# Stepwise mutation of a minibinder against a bacterial thioesterase family protein

The target was a thioesterase family protein from bacteria.

Target sequence: MKPPAVPLEAIRALPAIFRQTIPETYQDENGHMNMRWYLALFDDAGYPLSASFGLTGEFHTQHDSGGYDLEHHLHYLREVMVGDDVTIYARLLGRSAKRIHYMMFMVNEMRGALAATFECVNSFADMRTRRTAPYPSEIAARIDALLAVHQVLDWTAPVSGIMSA

Starting binder sequence: MERLEFEVNGRRVIVLFSLAAEDDEDDPSGESAPPPPLQYEDDDDPDVAVLDAADVKAILDEVFDRVEEIARERGLRIASSSMRIIVE

In silico complex, binder last:
Amino acid sequence: MKPPAVPLEAIRALPAIFRQTIPETYQDENGHMNMRWYLALFDDAGYPLSASFGLTGEFHTQHDSGGYDLEHHLHYLREVMVGDDVTIYARLLGRSAKRIHYMMFMVNEMRGALAATFECVNSFADMRTRRTAPYPSEIAARIDALLAVHQVLDWTAPVSGIMSA
Amino acid sequence: MERLEFEVNGRRVIVLFSLAAEDDEDDPSGESAPPPPLQYEDDDDPDVAVLDAADVKAILDEVFDRVEEIARERGLRIASSSMRIIVE
């Protein structure tokens, strides 16, 4: 799989949903951020992304609902160092009744480069049954509103081609 | 492209990954066919049980412990690597 060739300016026009300076505890024995922390940062970014279309912690508590990641696909493009500032941007790609497909972009602001991409399919879940379930109609509508904005962007997200909601 | 398959708490975990060696434009190994895509079935899959946070953590710890050991043993780097994680 080839690295994506999306201009940083296009990525930075997306919602910036998460920012962090890389702490020393993320360092591996080679002096770089360990691979596991890239995924951990993308996972942390999932909460503000979900909240942006109404799936807040309060919503999930009140409705006994949650989310369930079905598939992750990561591309590691550049090493990230302790003390670097990273910003994660998100683009929604599509949805079905129960699932959403999105991509996140980790930009290293200190170095002006795309450090990694994360492609994900996540499902809405009913925690009473511990099964996947359709989005409530008000949530589906909020997702569709964001999709309408992201679908008219004039660039193609560097998707795997093997994932869909 | 390499593949790991294991179970954590009754769930089958599949990891498809590629760790970069020193790549240059002269690498003759670039002719390999890409691995076939893995695809979960859509709305017809009635029994996808949701994992709790502890199970997710255990799965991801196991994934990265295995992949990082391979990378360390072979002297492979993070840049130009990829990973696909599927839980069934």

Every structure, gain, loss and neutral result described here was estimated by computation rather than measured.

## Design 1: Arg72→Lys

The binder mutation Arg72→Lys ranked about level with the starting design, which remained the running best. Arg72, in the binder's helix, had formed a salt bridge with target Glu29, whereas the shorter lysine hardly reached it. That bridge therefore seemed to contribute little.

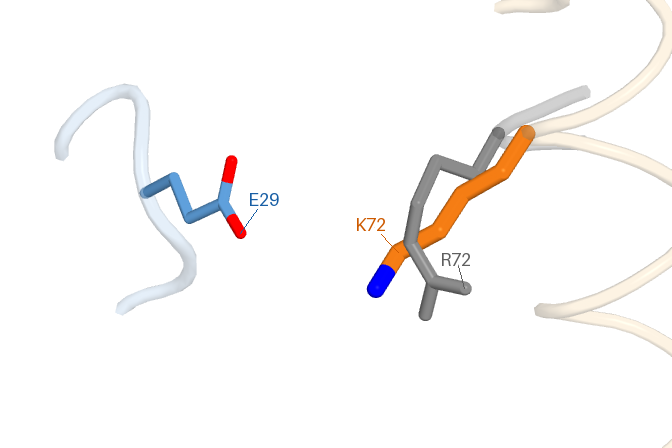
Arg72→Lys beside target Glu29, with the old side chain in gray, the new one in orange and the target residue in blue. In every panel, a dashed line is a polar contact in that particular model; a bond that most other predictions lack is treated as absent in the text.

## Design 2: Met83→Ile

Met83→Ile came out ahead in the prediction and became the running best. This position, in the binder's third strand, kept its backbone hydrogen bond to target Leu74 and now also packed against target Met35 and Tyr76. Isoleucine is β-branched and favors strands, so it may have steadied the pairing while filling a hydrophobic patch. Elsewhere, binder loop residues Asp45, Asp47 and Val48 gained hydrogen bonds to target Lys98, Arg131 and Thr132, respectively.

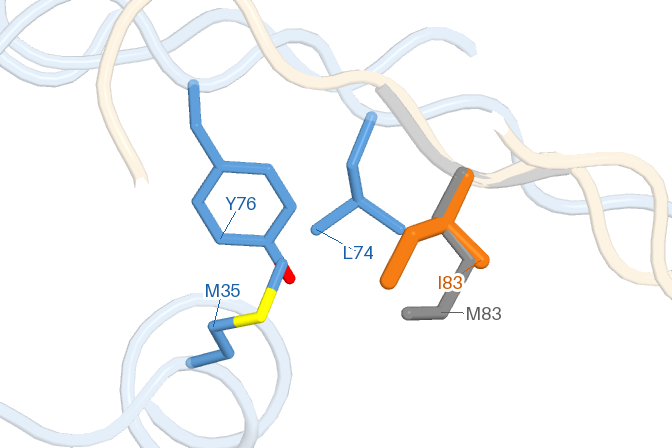
Met83→Ile with target Met35, Leu74 and Tyr76.

## Design 3: Asp47→Glu/Val67→Ser/Arg72→His

The combination Asp47→Glu/Val67→Ser/Arg72→His underperformed severely in silico and was discarded. In the binder's loop, Asp47 had formed a salt bridge with target Lys98 and lain against Arg131, but glutamate only grazed target Arg130. In the helix, Ser67 lost a light contact with target Met35, and His72 lost the bridge to target Glu29. The binder shifted, and its Val48 came unpaired from target Thr132. Disruption of the loop was a plausible cause, although no mutation could be blamed individually.

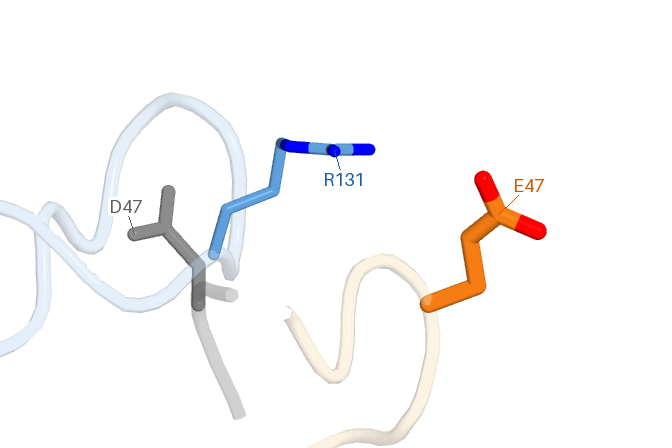
Asp47→Glu near target Arg131, with the old binder superimposed on the new pose.

## Design 4: Gly30→Ala

The predicted effect of Gly30→Ala was neutral, and it was not retained. Neither residue made a lasting contact with the target from this binder loop position.

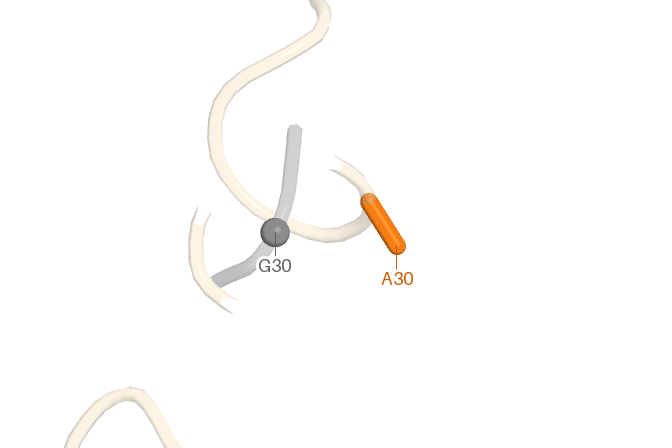
Gly30→Ala, with no target residue near enough to show.

## Design 5: Ser81→Val

Ser81→Val outperformed the running best in silico and replaced it. Serine, in the third strand, had paired its backbone with target Tyr76, whereas valine paired with target Leu74. The strand had slipped by two residues, so that binder Ala79 now paired with target Tyr76 and binder Ile83 with target His72. Binder Pro46 also gained a hydrogen bond to target Lys98, while some bonding to target Arg130 was lost. Valine's preference for strands may have favored the new register.

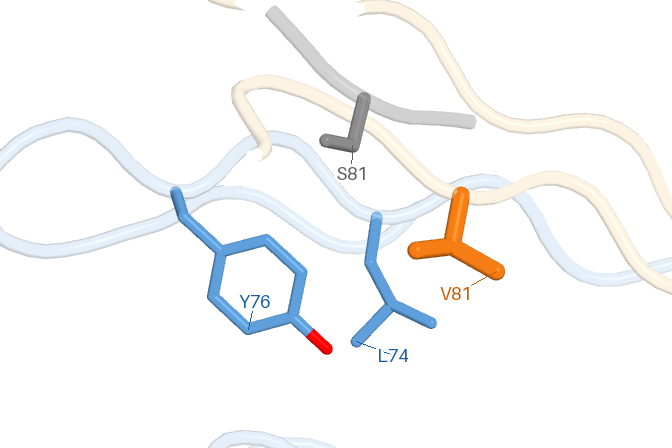
Ser81→Val with target Leu74 and Tyr76, the old binder overlaid on the new pose.

## Design 6: Asp42→Phe

With Asp42→Phe, the ranking hardly moved and the running best stood. Aspartate in this binder loop had only brushed target Arg99, while the aromatic ring packed against it. Binder Tyr40, however, lost its packing against target Leu70 and Glu71, which may have offset the gain.

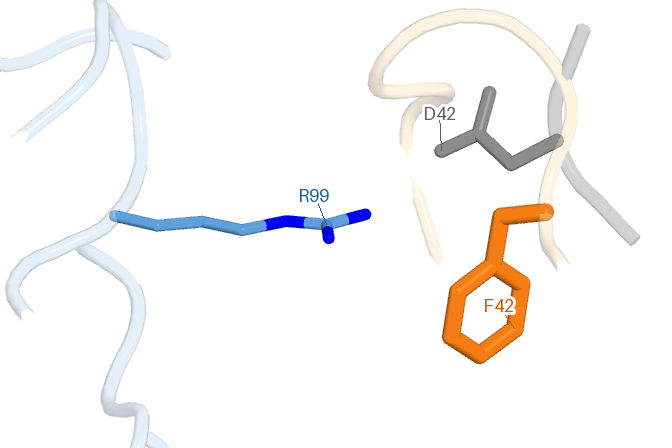
Asp42→Phe next to target Arg99.

## Design 7: Pro36→His/Ala79→Val/Val81→Thr

Pro36→His/Ala79→Val/Val81→Thr was inferior by the score and was dropped. In the binder's loop, His36 reached target Gly161, where proline had made no stable contact. Both strand positions kept their backbone pairing, and Thr81 added a hydrogen bond to target Tyr76. Yet the pose moved, and binder Pro37 left target Ile162. Losing a rigid proline or placing a hydroxyl at position 81 might have been costly, but their effects could not be separated.

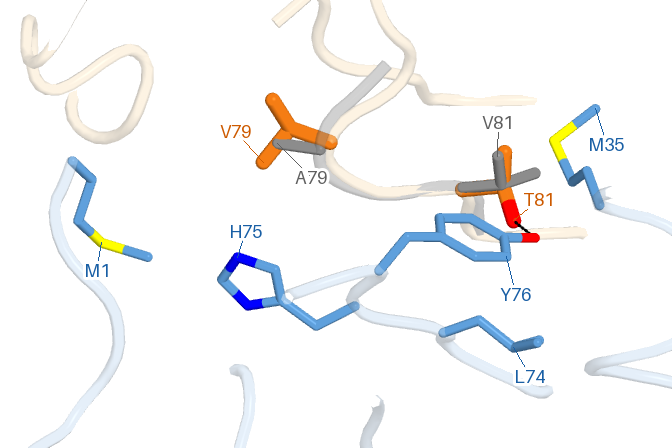
Val81→Thr and Ala79→Val among target Met1, Met35, Leu74, His75 and Tyr76.

## Design 8: Val48→His

Val48→His came out about even in the prediction and was not carried forward. Histidine gave up valine's packing against target Thr132 but preserved the backbone hydrogen bonding to it, suggesting that this loop position worked mainly through its main chain.

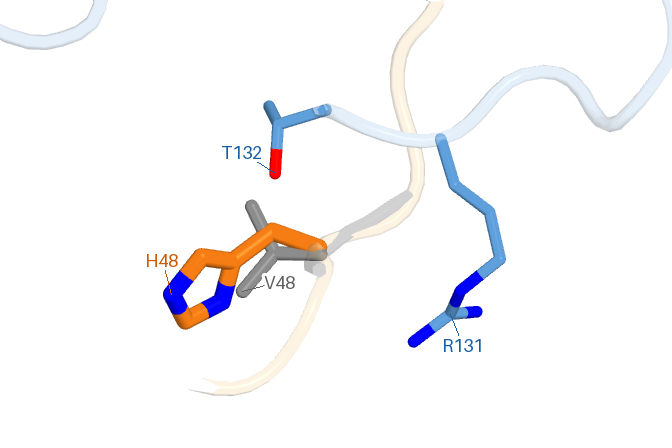
Val48→His with target Arg131 and Thr132.

## Design 9: Ser80→Asp

Ser80→Asp ranked far worse than the running best and was rejected. Serine, in the third strand, had rested against target His75; aspartate lost that contact and only skimmed target Tyr76. Farther away, binder Asp45 lost its hydrogen bond to target Lys98. Aspartate is a poor strand former and is costly to shield from water, and either property could have unsettled the paired strands.

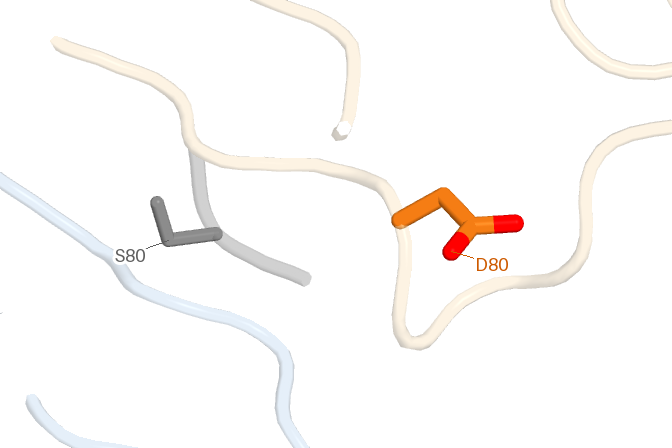
Ser80→Asp, with the old binder superimposed on the new pose and no target residue close enough to draw.

## Design 10: Lys57→Arg

Lys57→Arg made no appreciable difference in silico, so lysine stayed. The exchange conserved the positive charge at a helix position where neither side chain consistently touched the target.

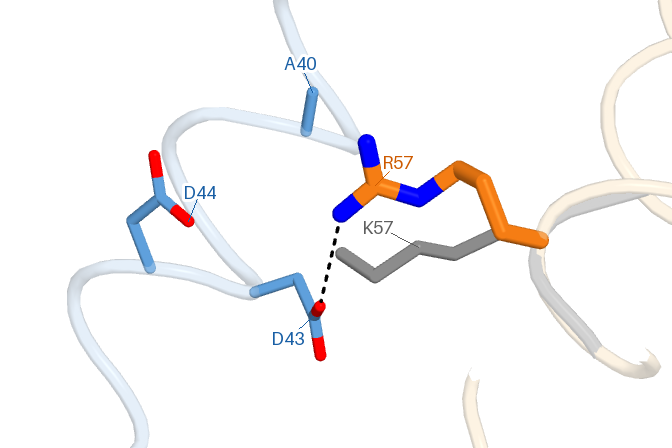
Lys57→Arg with target Ala40, Asp43 and Asp44.

## Design 11: Ala49→Asp

By the score, Ala49→Asp was comparable to the running best, which was kept. Alanine in this loop had lightly touched target Tyr68, Arg130 and Arg131, and aspartate formed a salt bridge with the last of these. The cost of desolvating the charges, or the accompanying loss of packing by binder Tyr40, may have canceled any benefit.

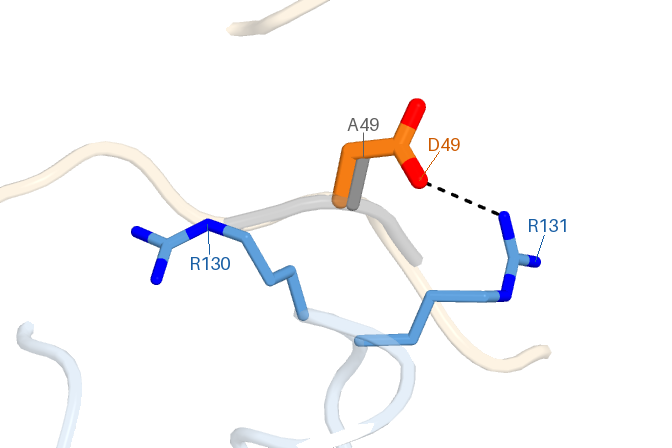
Ala49→Asp beside target Arg130 and Arg131.

## Design 12: Ala49→Pro/Val50→Ile/Ile83→Gln

The predicted effect of Ala49→Pro/Val50→Ile/Ile83→Gln was positive, and all three mutations entered the running best. Pro49 packed against target Arg131, which alanine had only brushed, and may have stiffened the loop. Ile50 retained valine's contacts with target Tyr68, Ala125, Met127, Arg130 and Arg131, now with a larger side chain. Gln83 kept the backbone pairing and packing with target His72 and offered it a polar side chain for hydrogen bonding. Since the register shift, position 83 had faced this histidine, which could explain why a polar residue was acceptable. The gain could be assigned only to the set.

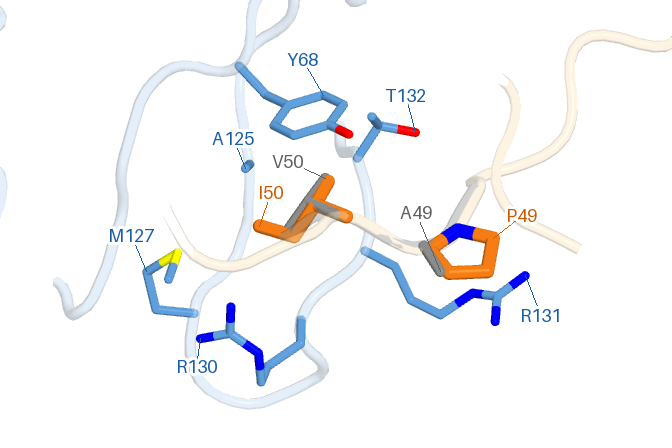
Val50→Ile and Ala49→Pro with target Tyr68, Ala125, Met127, Arg130, Arg131 and Thr132.

## Design 13: Glu25→Lys/Leu38→Ile/Ala79→Leu

Glu25→Lys/Leu38→Ile/Ala79→Leu roughly tied with the running best and was set aside. Loop residue 25 lost faint contacts with target Met1 and Lys2. Ile38, also in a loop, lost leucine's packing against target Glu71 and its backbone bond to target Ile162, while Leu79 maintained the strand pairing with target Tyr76. The contacts did not explain why these losses were tolerated.

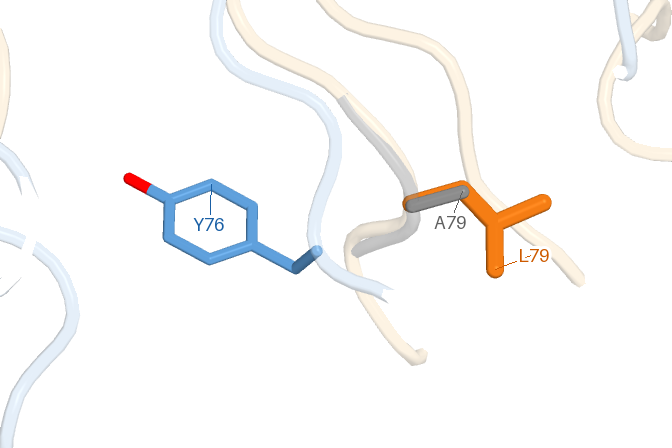
Ala79→Leu next to target Tyr76.

## Design 14: Phe64→Met

Phe64→Met performed much like the running best in silico and was not adopted. From the binder's helix, methionine covered target Met35, Arg36 and Leu39 as phenylalanine had. The patch appeared to accept a large hydrophobic side chain with or without a ring.

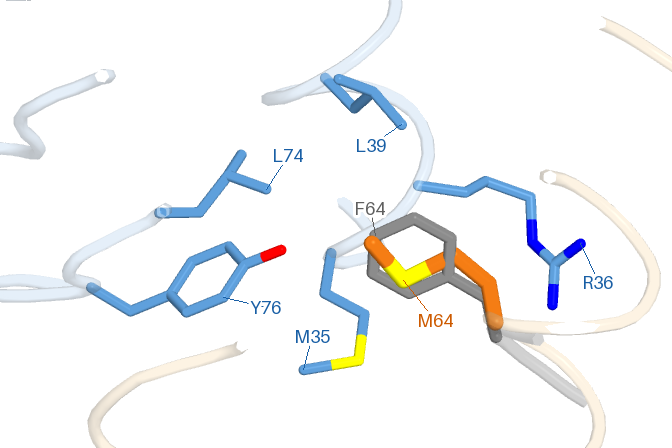
Phe64→Met with target Met35, Arg36, Leu39, Leu74 and Tyr76.

## Design 15: Gly30→Ala

Repeated on the current running best, Gly30→Ala was again neutral in the prediction, and glycine remained. This loop position still had no persistent partner on the target.

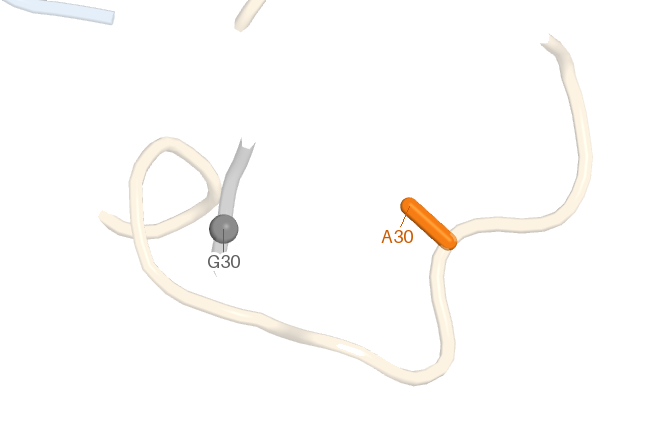
Gly30→Ala, with the old binder overlaid on the new pose and no target residue within drawing range.

## Design 16: Lys57→Arg

A repeat of Lys57→Arg ranked about the same and left the running best unchanged. As before, neither side chain engaged the target steadily from this part of the helix.

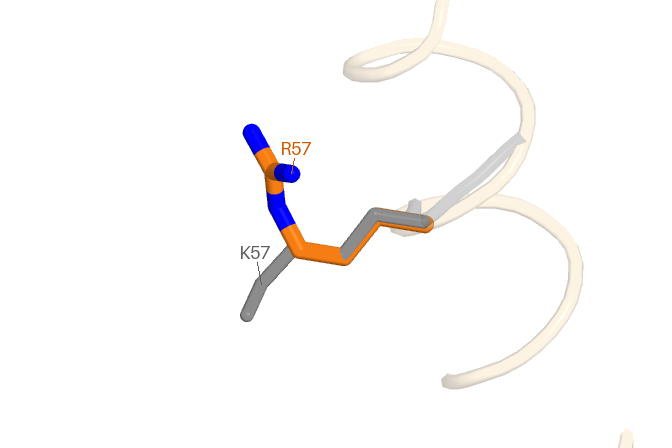
Lys57→Arg, with no target residue close enough to appear.

## The final design and what the target favors

Design 12 was the best overall. It carried Ala49→Pro/Val50→Ile/Ser81→Val/Met83→Gln relative to the start, ranked far better than that sequence, and had a confidently predicted interface.

Final binder sequence: MERLEFEVNGRRVIVLFSLAAEDDEDDPSGESAPPPPLQYEDDDDPDVPILDAADVKAILDEVFDRVEEIARERGLRIASVSQRIIVE

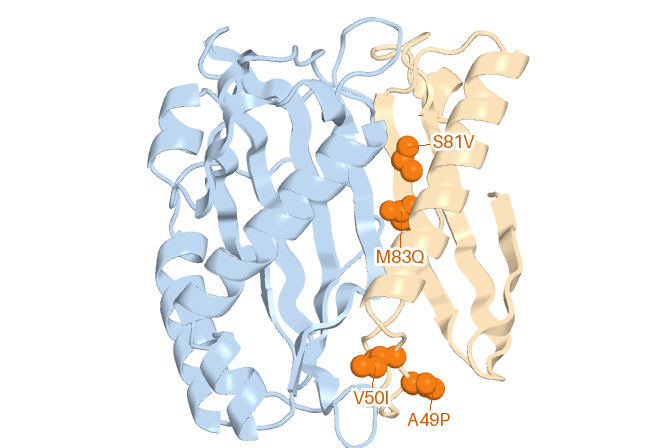
The final complex, with the target in pale blue, the binder in pale orange and the side chains that differ from the start as orange spheres.

The predictions favored a binder that paired a strand with the target's, joining binder positions 79, 81 and 83 to target Tyr76, Leu74 and His72. Valine was preferred to serine at 81, glutamine suited 83 in this register, and a small, neutral serine at 80 fitted against target His75.

They also favored a binder loop with aspartates at 45 and 47 facing target Arg99 and Lys98, a backbone bond from position 48 to target Thr132, and a branched hydrophobic residue at 50 against target Tyr68, Ala125 and Met127. The binder's helix supplied phenylalanine, or equally methionine, at 64 for target Met35 and Leu39, while its Asp61, Asp65 and Glu68, never varied, surrounded target Arg36.

The predictions argued most directly against aspartate at binder position 80, and also against the combinations that included Asp47→Glu or Val81→Thr. Mutations at positions without steady contacts brought no predicted gain, nor did an added ring or salt bridge when packing was lost elsewhere.